Q: The target is small nuclear ribonucleoprotein E. Its site puts a strand, whose backbone needs hydrogen-bond partners, beside a helix bearing both oily and charged side chains. How does one small protein satisfy both kinds of chemistry?

The target sequence: MSGRQQRVMVQPINVIFRHLQQKSKAIIWLYDNVEMRIHGRIIGFDEFMNVVVDEAEEVYAKDSKPRRSVGRILLKGDNITLIQPAQ

The starting minibinder, 93 residues long: MDLLERLFFEAPVLIIFLRVGEDPSPEVEIVKRGVALAKDYGRDVYFVVVKKDPSKPLTLQEMRDFLKAVGDKDIFYVESDAGLLIAYNNPNN

Structure prediction before any mutation:
Amino acid sequence: MSGRQQRVMVQPINVIFRHLQQKSKAIIWLYDNVEMRIHGRIIGFDEFMNVVVDEAEEVYAKDSKPRRSVGRILLKGDNITLIQPAQ
Amino acid sequence: MDLLERLFFEAPVLIIFLRVGEDPSPEVEIVKRGVALAKDYGRDVYFVVVKKDPSKPLTLQEMRDFLKAVGDKDIFYVESDAGLLIAYNNPNN
């Protein structure tokens, strides 16, 4: 074989999170809970797209519930739908 | 303006997770449209494509069929055990 495929999602994901980590929080949409999003600062990730979020808040659609500060959490990659900057 | 277009208008980058079932056609169309919007708005976009049922991970052939169906020459992609990553980076970013 002409080469061994490296776990290549690590390099592209570093590029992705550099855009998100620079100056502001991100908004993370959840697969199983469309009424709540996580706002927080992405500080770590792995090859399975599990994401460590610091200064995390549970933020509810249409302010149906107050925001809840939850500190530093791990979000499993299989529960993430979308990540966008908060700006 | 629909939700996806609004997201590209408002954000310099999006990372979108797509979970494919037996028929990946809806997700192929999301990738095609997302890349077109990223080009139009001058943005970057990333798609993480995985199987909906994690006990049946995407095969390399399924990833290659997905990429062929997308058919875009301006994307980069990575095939891995964790899934298929597709990227469009606007050349001016």
């Amino acid at each position: 074989m002409s080469g061994r495929q490296q776990r290549v999602m690590v390099q592209p994901i570093n590029v992705i999170f550099r855009h998100l980590q620079q100056k502001s929080k991100a908004i993370i949409w959840l697969y199983d809970n469309v009424e709540m999003r996580i706002h927080g600062r992405i500080i770590g990730f792995d090859e399975f797209m599990n994401v460590v979020v610091d200064e995390a808040e549970e933020v509810y659609a249409k302010d149906s519930k107050p925001r809840r500060s939850v500190g530093r959490i791990l979000l499993k990659g299989d529960n993430i739908t979308l990540i966008q900057p908060a700006q | 303006m629909d939700l996806l277009e609004r997201l590209f208008f408002e954000a310099p980058v999006l990372i979108i997770f797509l979970r494919v079932g037996e028929d990946p056609s809806p997700e192929v169309e999301i990738v095609k449209r997302g890349v077109a919007l990223a080009k139009d708005y001058g943005r970057d976009v990333y798609f993480v494509v995985v199987k909906k049922d994690p006990s049946k991970p995407l095969t390399l052939q399924e990833m290659r069929d997905f990429l062929k169906a997308v058919g875009d020459k301006d994307i980069f992609y990575v095939e891995s055990d964790a899934g298929l990553l597709i990227a469009y980076n606007n050349p001016n970013n």

A: The starting design pairs its first strand with the target's backbone at T81 and I83 and sets side chains against the surrounding surface. Every structure and binding effect here is a computed prediction, not a measurement. Each step compares one swap in the binder with the reference, meaning the best design so far.

Q: Does I to W at position 15 hurt or help binding?

A: It is predicted to hurt. Binder I15, in the first strand, rests against target I16, L20 and I83 and shares a backbone hydrogen bond with I83. With tryptophan, no reliable bound arrangement emerges. The double ring may be too bulky for that space.

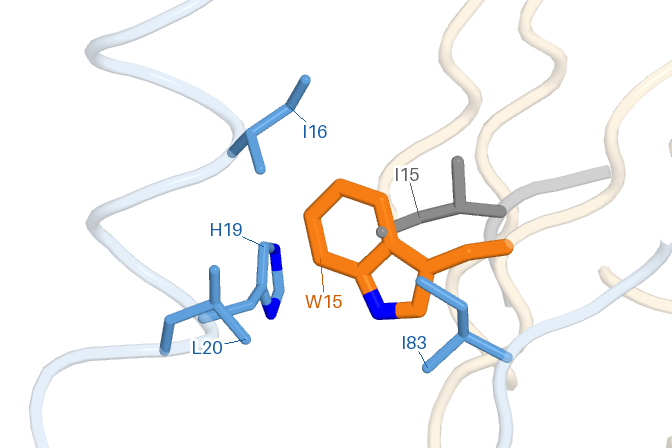
I to W at position 15, with the old side chain gray, the new one orange, and target I16, H19, L20 and I83 blue. Here and below, any dashes link polar atoms that lie close in one sampled model; some don't hold up in repeat predictions, and the text doesn't count them.

Q: Does R to K at position 19 disrupt association with the target?

A: Yes, modelled association suffers. Binder R19, further along that strand, touches target Y31 and D78 and hydrogen-bonds to the backbone of G77, D78 and I80. The lysine variant cannot be placed with confidence. Lysine keeps the charge, but may not replace arginine's spread of hydrogen-bond donors in this design.

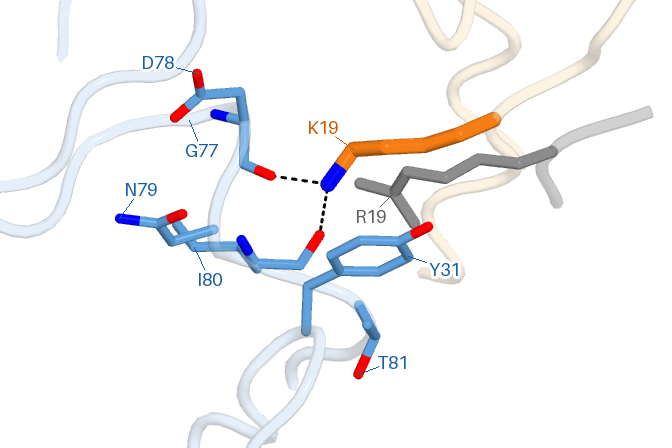
R to K at position 19, beside target Y31, G77, D78 and I80.

Q: Suppose the swap is I to H at position 16. Is that an upgrade?

A: No, a large predicted downgrade. Binder I16 lies against target L82 in the paired strands, while histidine leaves the complex uncertain. A polar ring is probably a poor partner for that leucine.

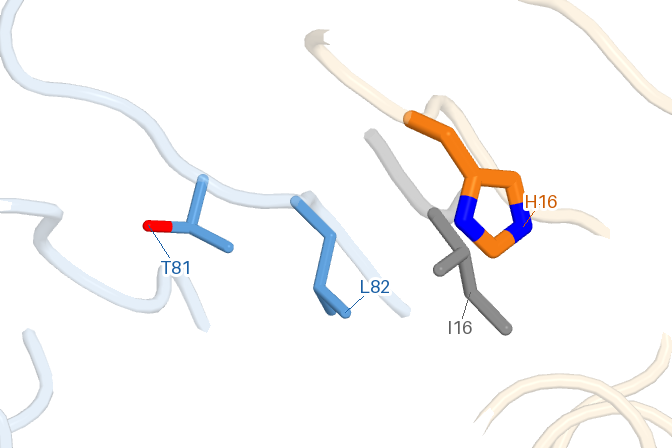
I to H at position 16, with target T81 and L82.

Q: Say whether L to R at position 14 hurts or helps.

A: It hurts badly in the prediction. Binder L14, also in the first strand, leans on target Q84, and arginine yields no dependable placement. A long, charged side chain may be costly to shield from water here.

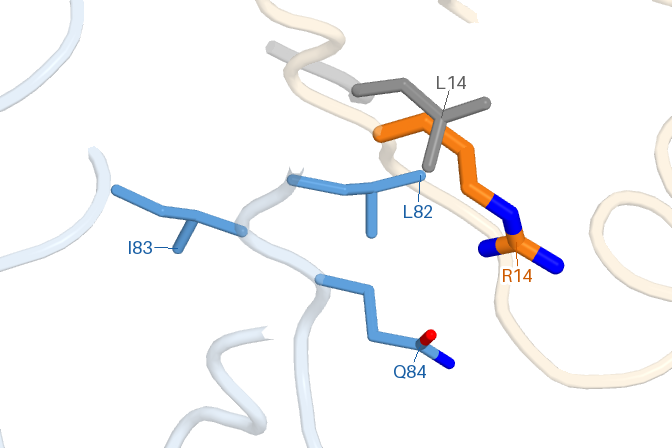
L to R at position 14, near target L82, I83 and Q84.

Q: Is association disrupted by R to V at position 19?

A: Yes, it is computed to be severely disrupted. Short, nonpolar valine cannot make arginine's hydrogen bonds to the target backbone, and no convincing complex results. Since lysine costs less, reach and positive charge both plausibly matter.

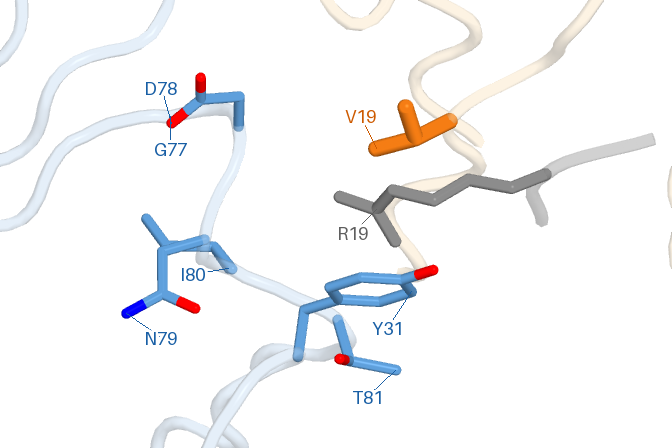
R to V at position 19, facing target Y31, G77, D78 and I80.

Q: Would V to F at position 13 be an upgrade?

A: Yes, a predicted upgrade, and it replaces the starting design as the reference. Like valine, phenylalanine at this first-strand position meets target H19 and P85. Elsewhere, binder L85 gains contact with target I13. The broad ring may cover the same partners more fully.

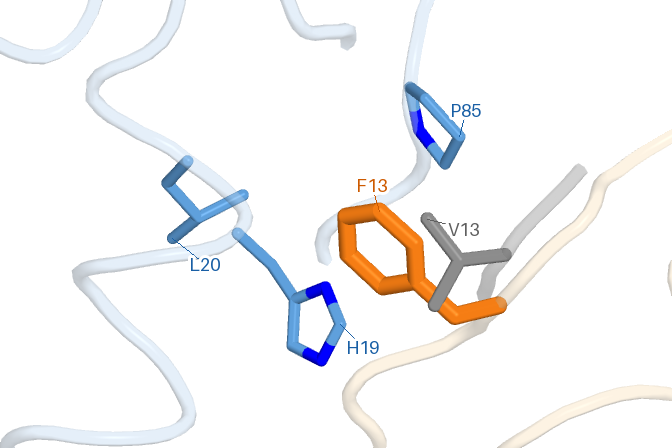
V to F at position 13, with target H19, L20 and P85.

Q: Does K to M at position 73 help or hurt?

A: Neither, by the prediction, so lysine stays. Binder K73 sits in a loop and only grazes target G3, and methionine finds no lasting partner. Binder D44 gains a hydrogen bond to target H19 without evident benefit.

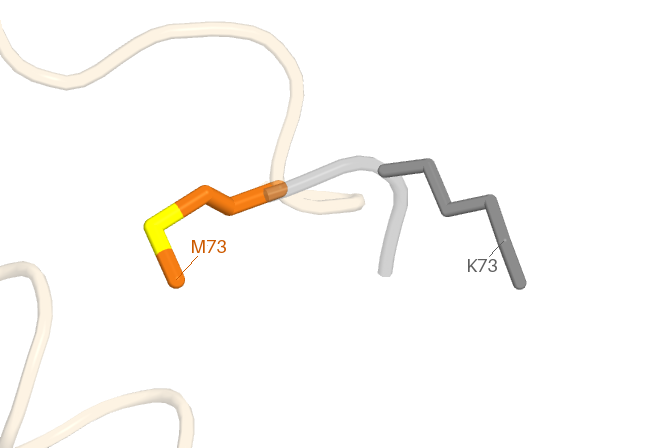
K to M at position 73, with no target residue close enough to draw.

Q: Does F to L at position 13 disrupt association?

A: Yes, predicted association falls sharply. Phenylalanine's contacts with target H19 and P85 give way to an uncertain arrangement. Oiliness alone seems insufficient, and shape may matter, though the contacts do not explain why the smaller valine supports a defined complex and leucine does not.

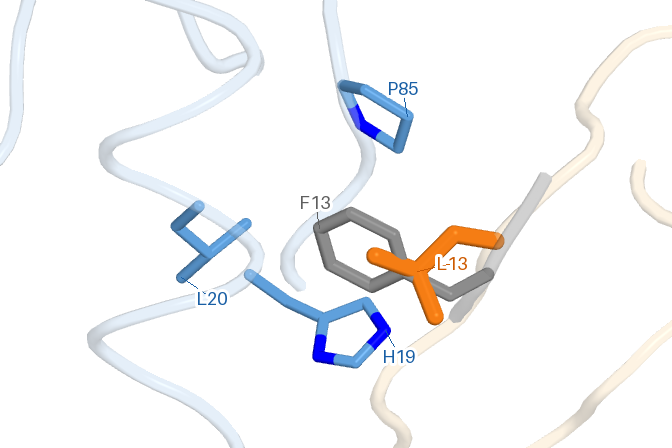
F to L at position 13, beside target H19, L20 and P85.

Q: Suppose E to Q at position 79 comes next. An upgrade?

A: No, more of a wash in the model, and it is not kept. Binder E79, in the third strand, has no stable target contact, and glutamine merely brushes target Q5. Binder L85 loses touch with target I13. The charge here appears to matter little.

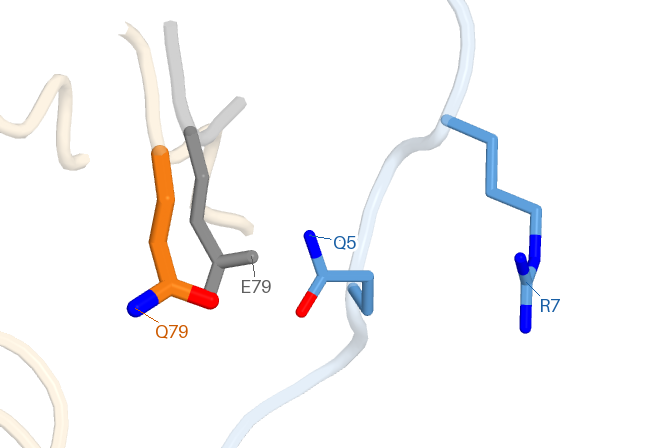
E to Q at position 79, near target Q5 and R7.

Q: Say whether F to I at position 17 hurts or helps.

A: Neither, as computed, so phenylalanine remains. Binder F17, in the first strand, contacts target M49, I80, T81 and I83. Isoleucine gives up M49 and I83 but keeps the others, including the backbone hydrogen bond with T81. That pairing, with some nonpolar cover, may be enough.

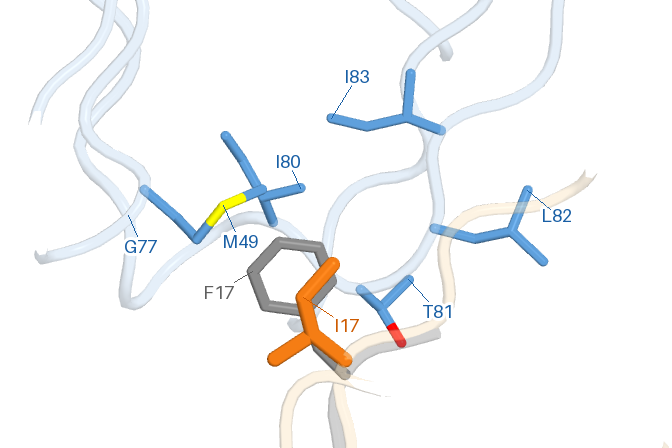
F to I at position 17, among target M49, I80, T81 and I83.

Q: Does I to Y at position 16 disrupt association?

A: Yes, association is expected to weaken. Tyrosine keeps isoleucine's contact with target L82 and adds T81, so the contacts alone do not explain the loss. Taken with histidine, it suggests that rings suit this spot less well than a branched aliphatic side chain.

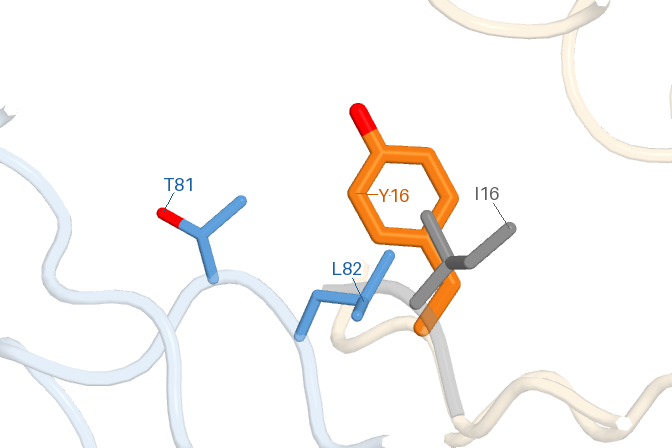
I to Y at position 16, against target T81 and L82.

Q: Would P to K at position 91 upgrade binding?

A: No, it is a predicted wash, and proline stays. Neither residue holds on to the target from this loop. Binder S80 gains contact with target P12, while binder R19 loses its backbone bond to target D78 and binder L85 parts from target I13.

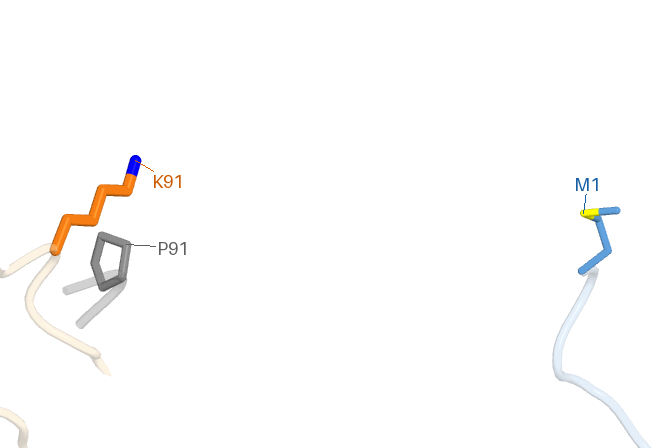
P to K at position 91, with target M1.

Q: Does V to E at position 78 hurt or help?

A: It helps predicted binding and joins F13 in the reference. Valine, in the binder's third strand, touches target P12. Glutamate keeps that contact, reaches target I13 and hydrogen-bonds to its backbone. Those residues begin a helix, where free backbone NH groups welcome a carboxylate. That probably outweighs the contacts lost between binder V48 and target M49, and between binder L85 and target I16.

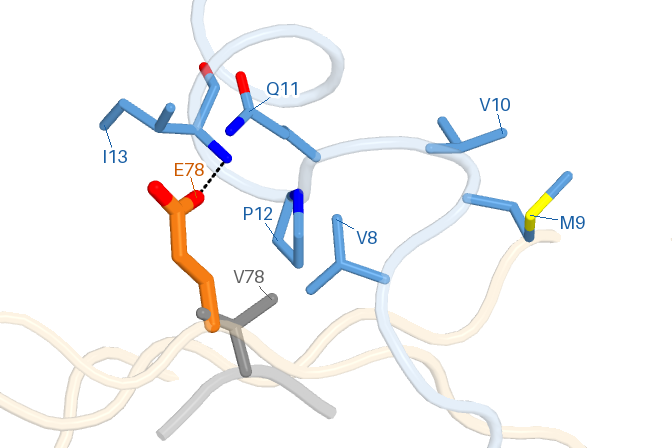
V to E at position 78, beside target V10, Q11, P12 and I13.

Q: On this reference, does R to K at position 19 disrupt association?

A: No, modelled association is about unchanged, and arginine stays. Lysine keeps the contact with target Y31 and the hydrogen bond to D78's backbone, though it no longer nestles against D78. Binder F17 adds a backbone hydrogen bond to target Y31. The same swap hurts the starting design, so perhaps F13 and E78 make the interface more forgiving.

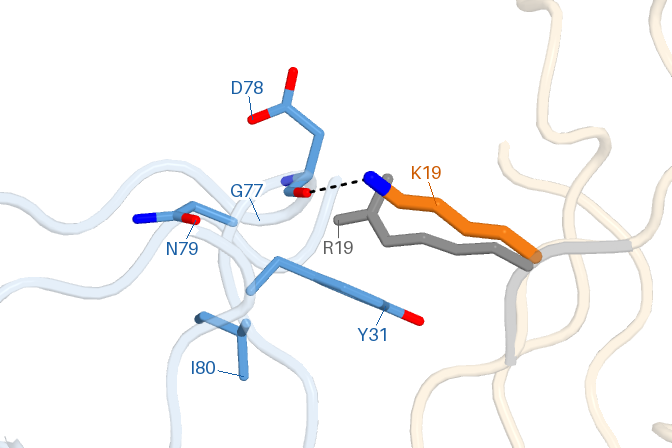
R to K at position 19, with target Y31, G77, D78 and I80.

Q: Suppose the step is K to R at position 32. Is that an upgrade?

A: No, the prediction is a wash, and lysine is retained. Both residues are positive, and neither steadily engages the target from the binder's second helix. Binder F76 loses contact with target V10 at no apparent cost.

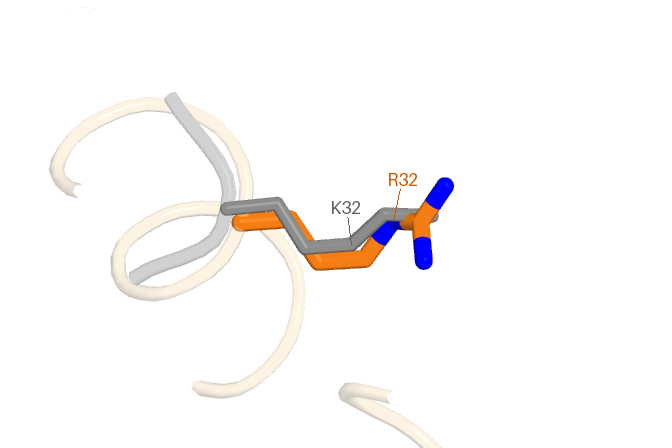
K to R at position 32, with no target residue near enough to show.

Q: Say whether F to M at position 17 hurts or helps.

A: Neither, in the model, so the reference stands. Methionine preserves the contacts with target M49, I80 and T81 and the backbone bond, losing I83. Other contacts shift both ways: binder Y77 pairs with the backbone of target Q6, for example, while binder F76 leaves target V10. As with isoleucine, another nonpolar side chain seems adequate.

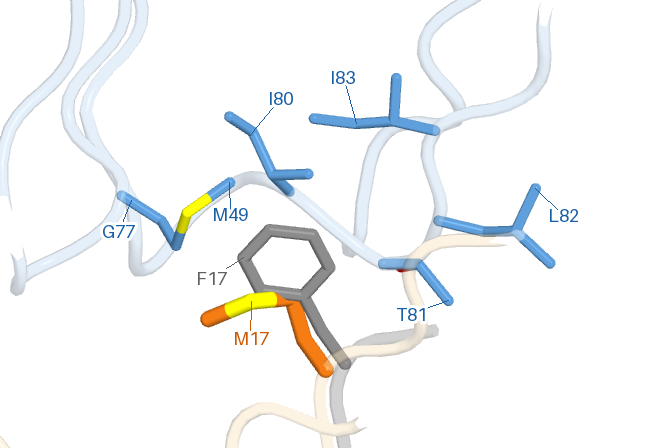
F to M at position 17, among target M49, I80, T81 and I83.

Q: Does V to R at position 50 disrupt association?

A: No, association is predicted to improve, and the swap enters the reference. Valine, in the binder's second strand, has no regular target partner, whereas arginine hydrogen-bonds to the backbone of target F48. Binder D81 also meets target E47, and binder F17 and R19 gain backbone hydrogen bonds to target Y31, though R19 stops resting on target D78. Arginine's length probably bridges a gap that valine cannot.

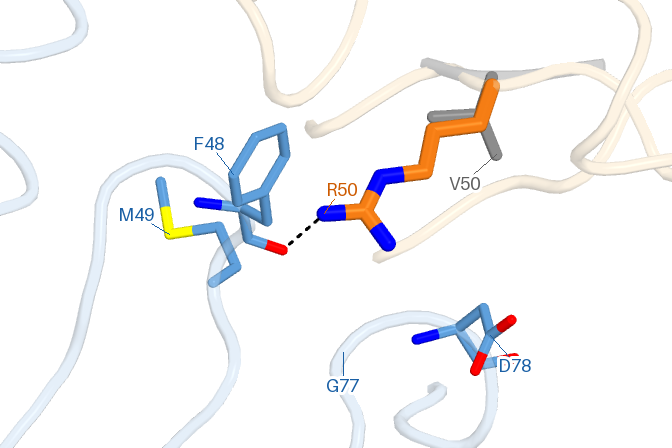
V to R at position 50, near target F48, M49, G77 and D78.

Q: Would Y to V at position 46 be an upgrade?

A: Yes, a computed upgrade, and it is carried forward. Tyrosine, in the second strand, contacts target V15, I16 and H19 and hydrogen-bonds to H19. Valine keeps only V15 and I16, but binder D44 now bonds to target H19 and forms a salt bridge with target R18. Binder I15 trades target L20 for I16, and the backbone bonds to target Y31 disappear. Removing the ring may let D44 approach the helix.

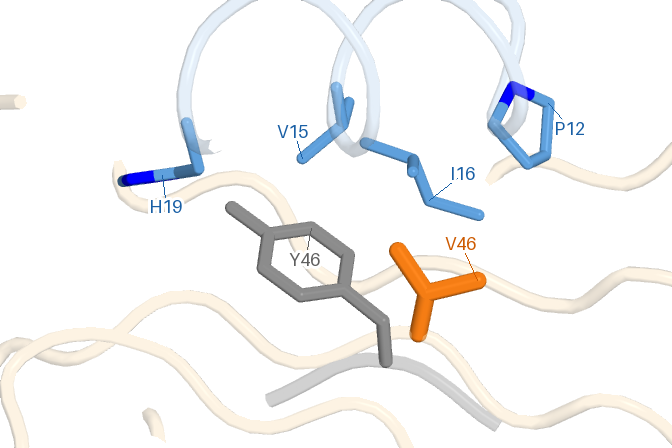
Y to V at position 46, against target P12, V15, I16 and H19.

Q: Does F to W at position 13 hurt or help?

A: Neither, by the prediction, so phenylalanine stays. In this reference it touches target I16 and H19. Tryptophan spreads across target H19, L20, I83, Q84 and P85, and binder I15 regains target L20. Either ring seems to serve, with no clear reward for wider contact.

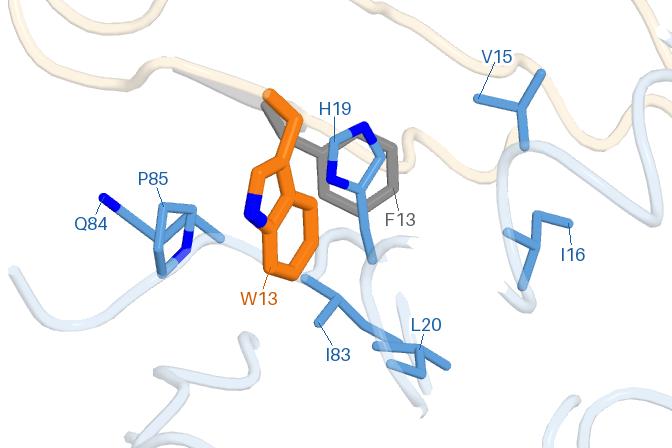
F to W at position 13, with target I16, H19, L20, I83, Q84 and P85.

Q: Which design ranks best overall?

A: The one combining V to F at position 13, Y to V at position 46, V to R at position 50 and V to E at position 78. Its predicted binding is far better than the starting design's, and its interface is modelled with confidence.

Its sequence: MDLLERLFFEAPFLIIFLRVGEDPSPEVEIVKRGVALAKDYGRDVVFVVRKKDPSKPLTLQEMRDFLKAVGDKDIFYEESDAGLLIAYNNPNN

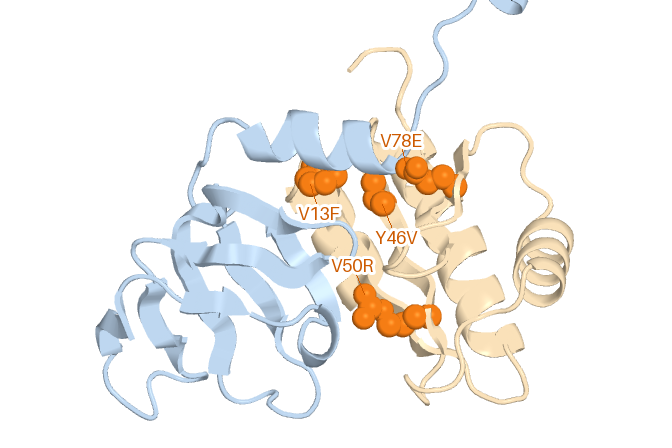
The whole final complex, with the target pale blue, the binder pale orange, and side chains that differ from the start as orange spheres.

Q: What does this target want from a binder?

A: The predictions favor a largely nonpolar strand whose positions 15 and 17 pair with the backbone of target I83 and T81. Along it, they prefer phenylalanine or tryptophan at 13, leucine at 14 and isoleucine at 15 and 16, while 17 accepts phenylalanine, isoleucine or methionine.

Around that strand, they favor polar groups with specific partners. Binder R19 bonds to the backbone around target D78, with lysine an adequate substitute only in an improved design. Binder R50 reaches the backbone of target F48 and, in the final complex, forms a salt bridge with target D78. Binder E78 meets the start of the target helix at I13, and a small valine at binder position 46 goes with binder D44 engaging target R18 and H19.

In the binder, they disfavor leucine at 13, arginine at 14, tryptophan at 15, histidine or tyrosine at 16 and valine at 19. The swaps at outlying positions 32, 73, 79 and 91 leave predicted binding about the same.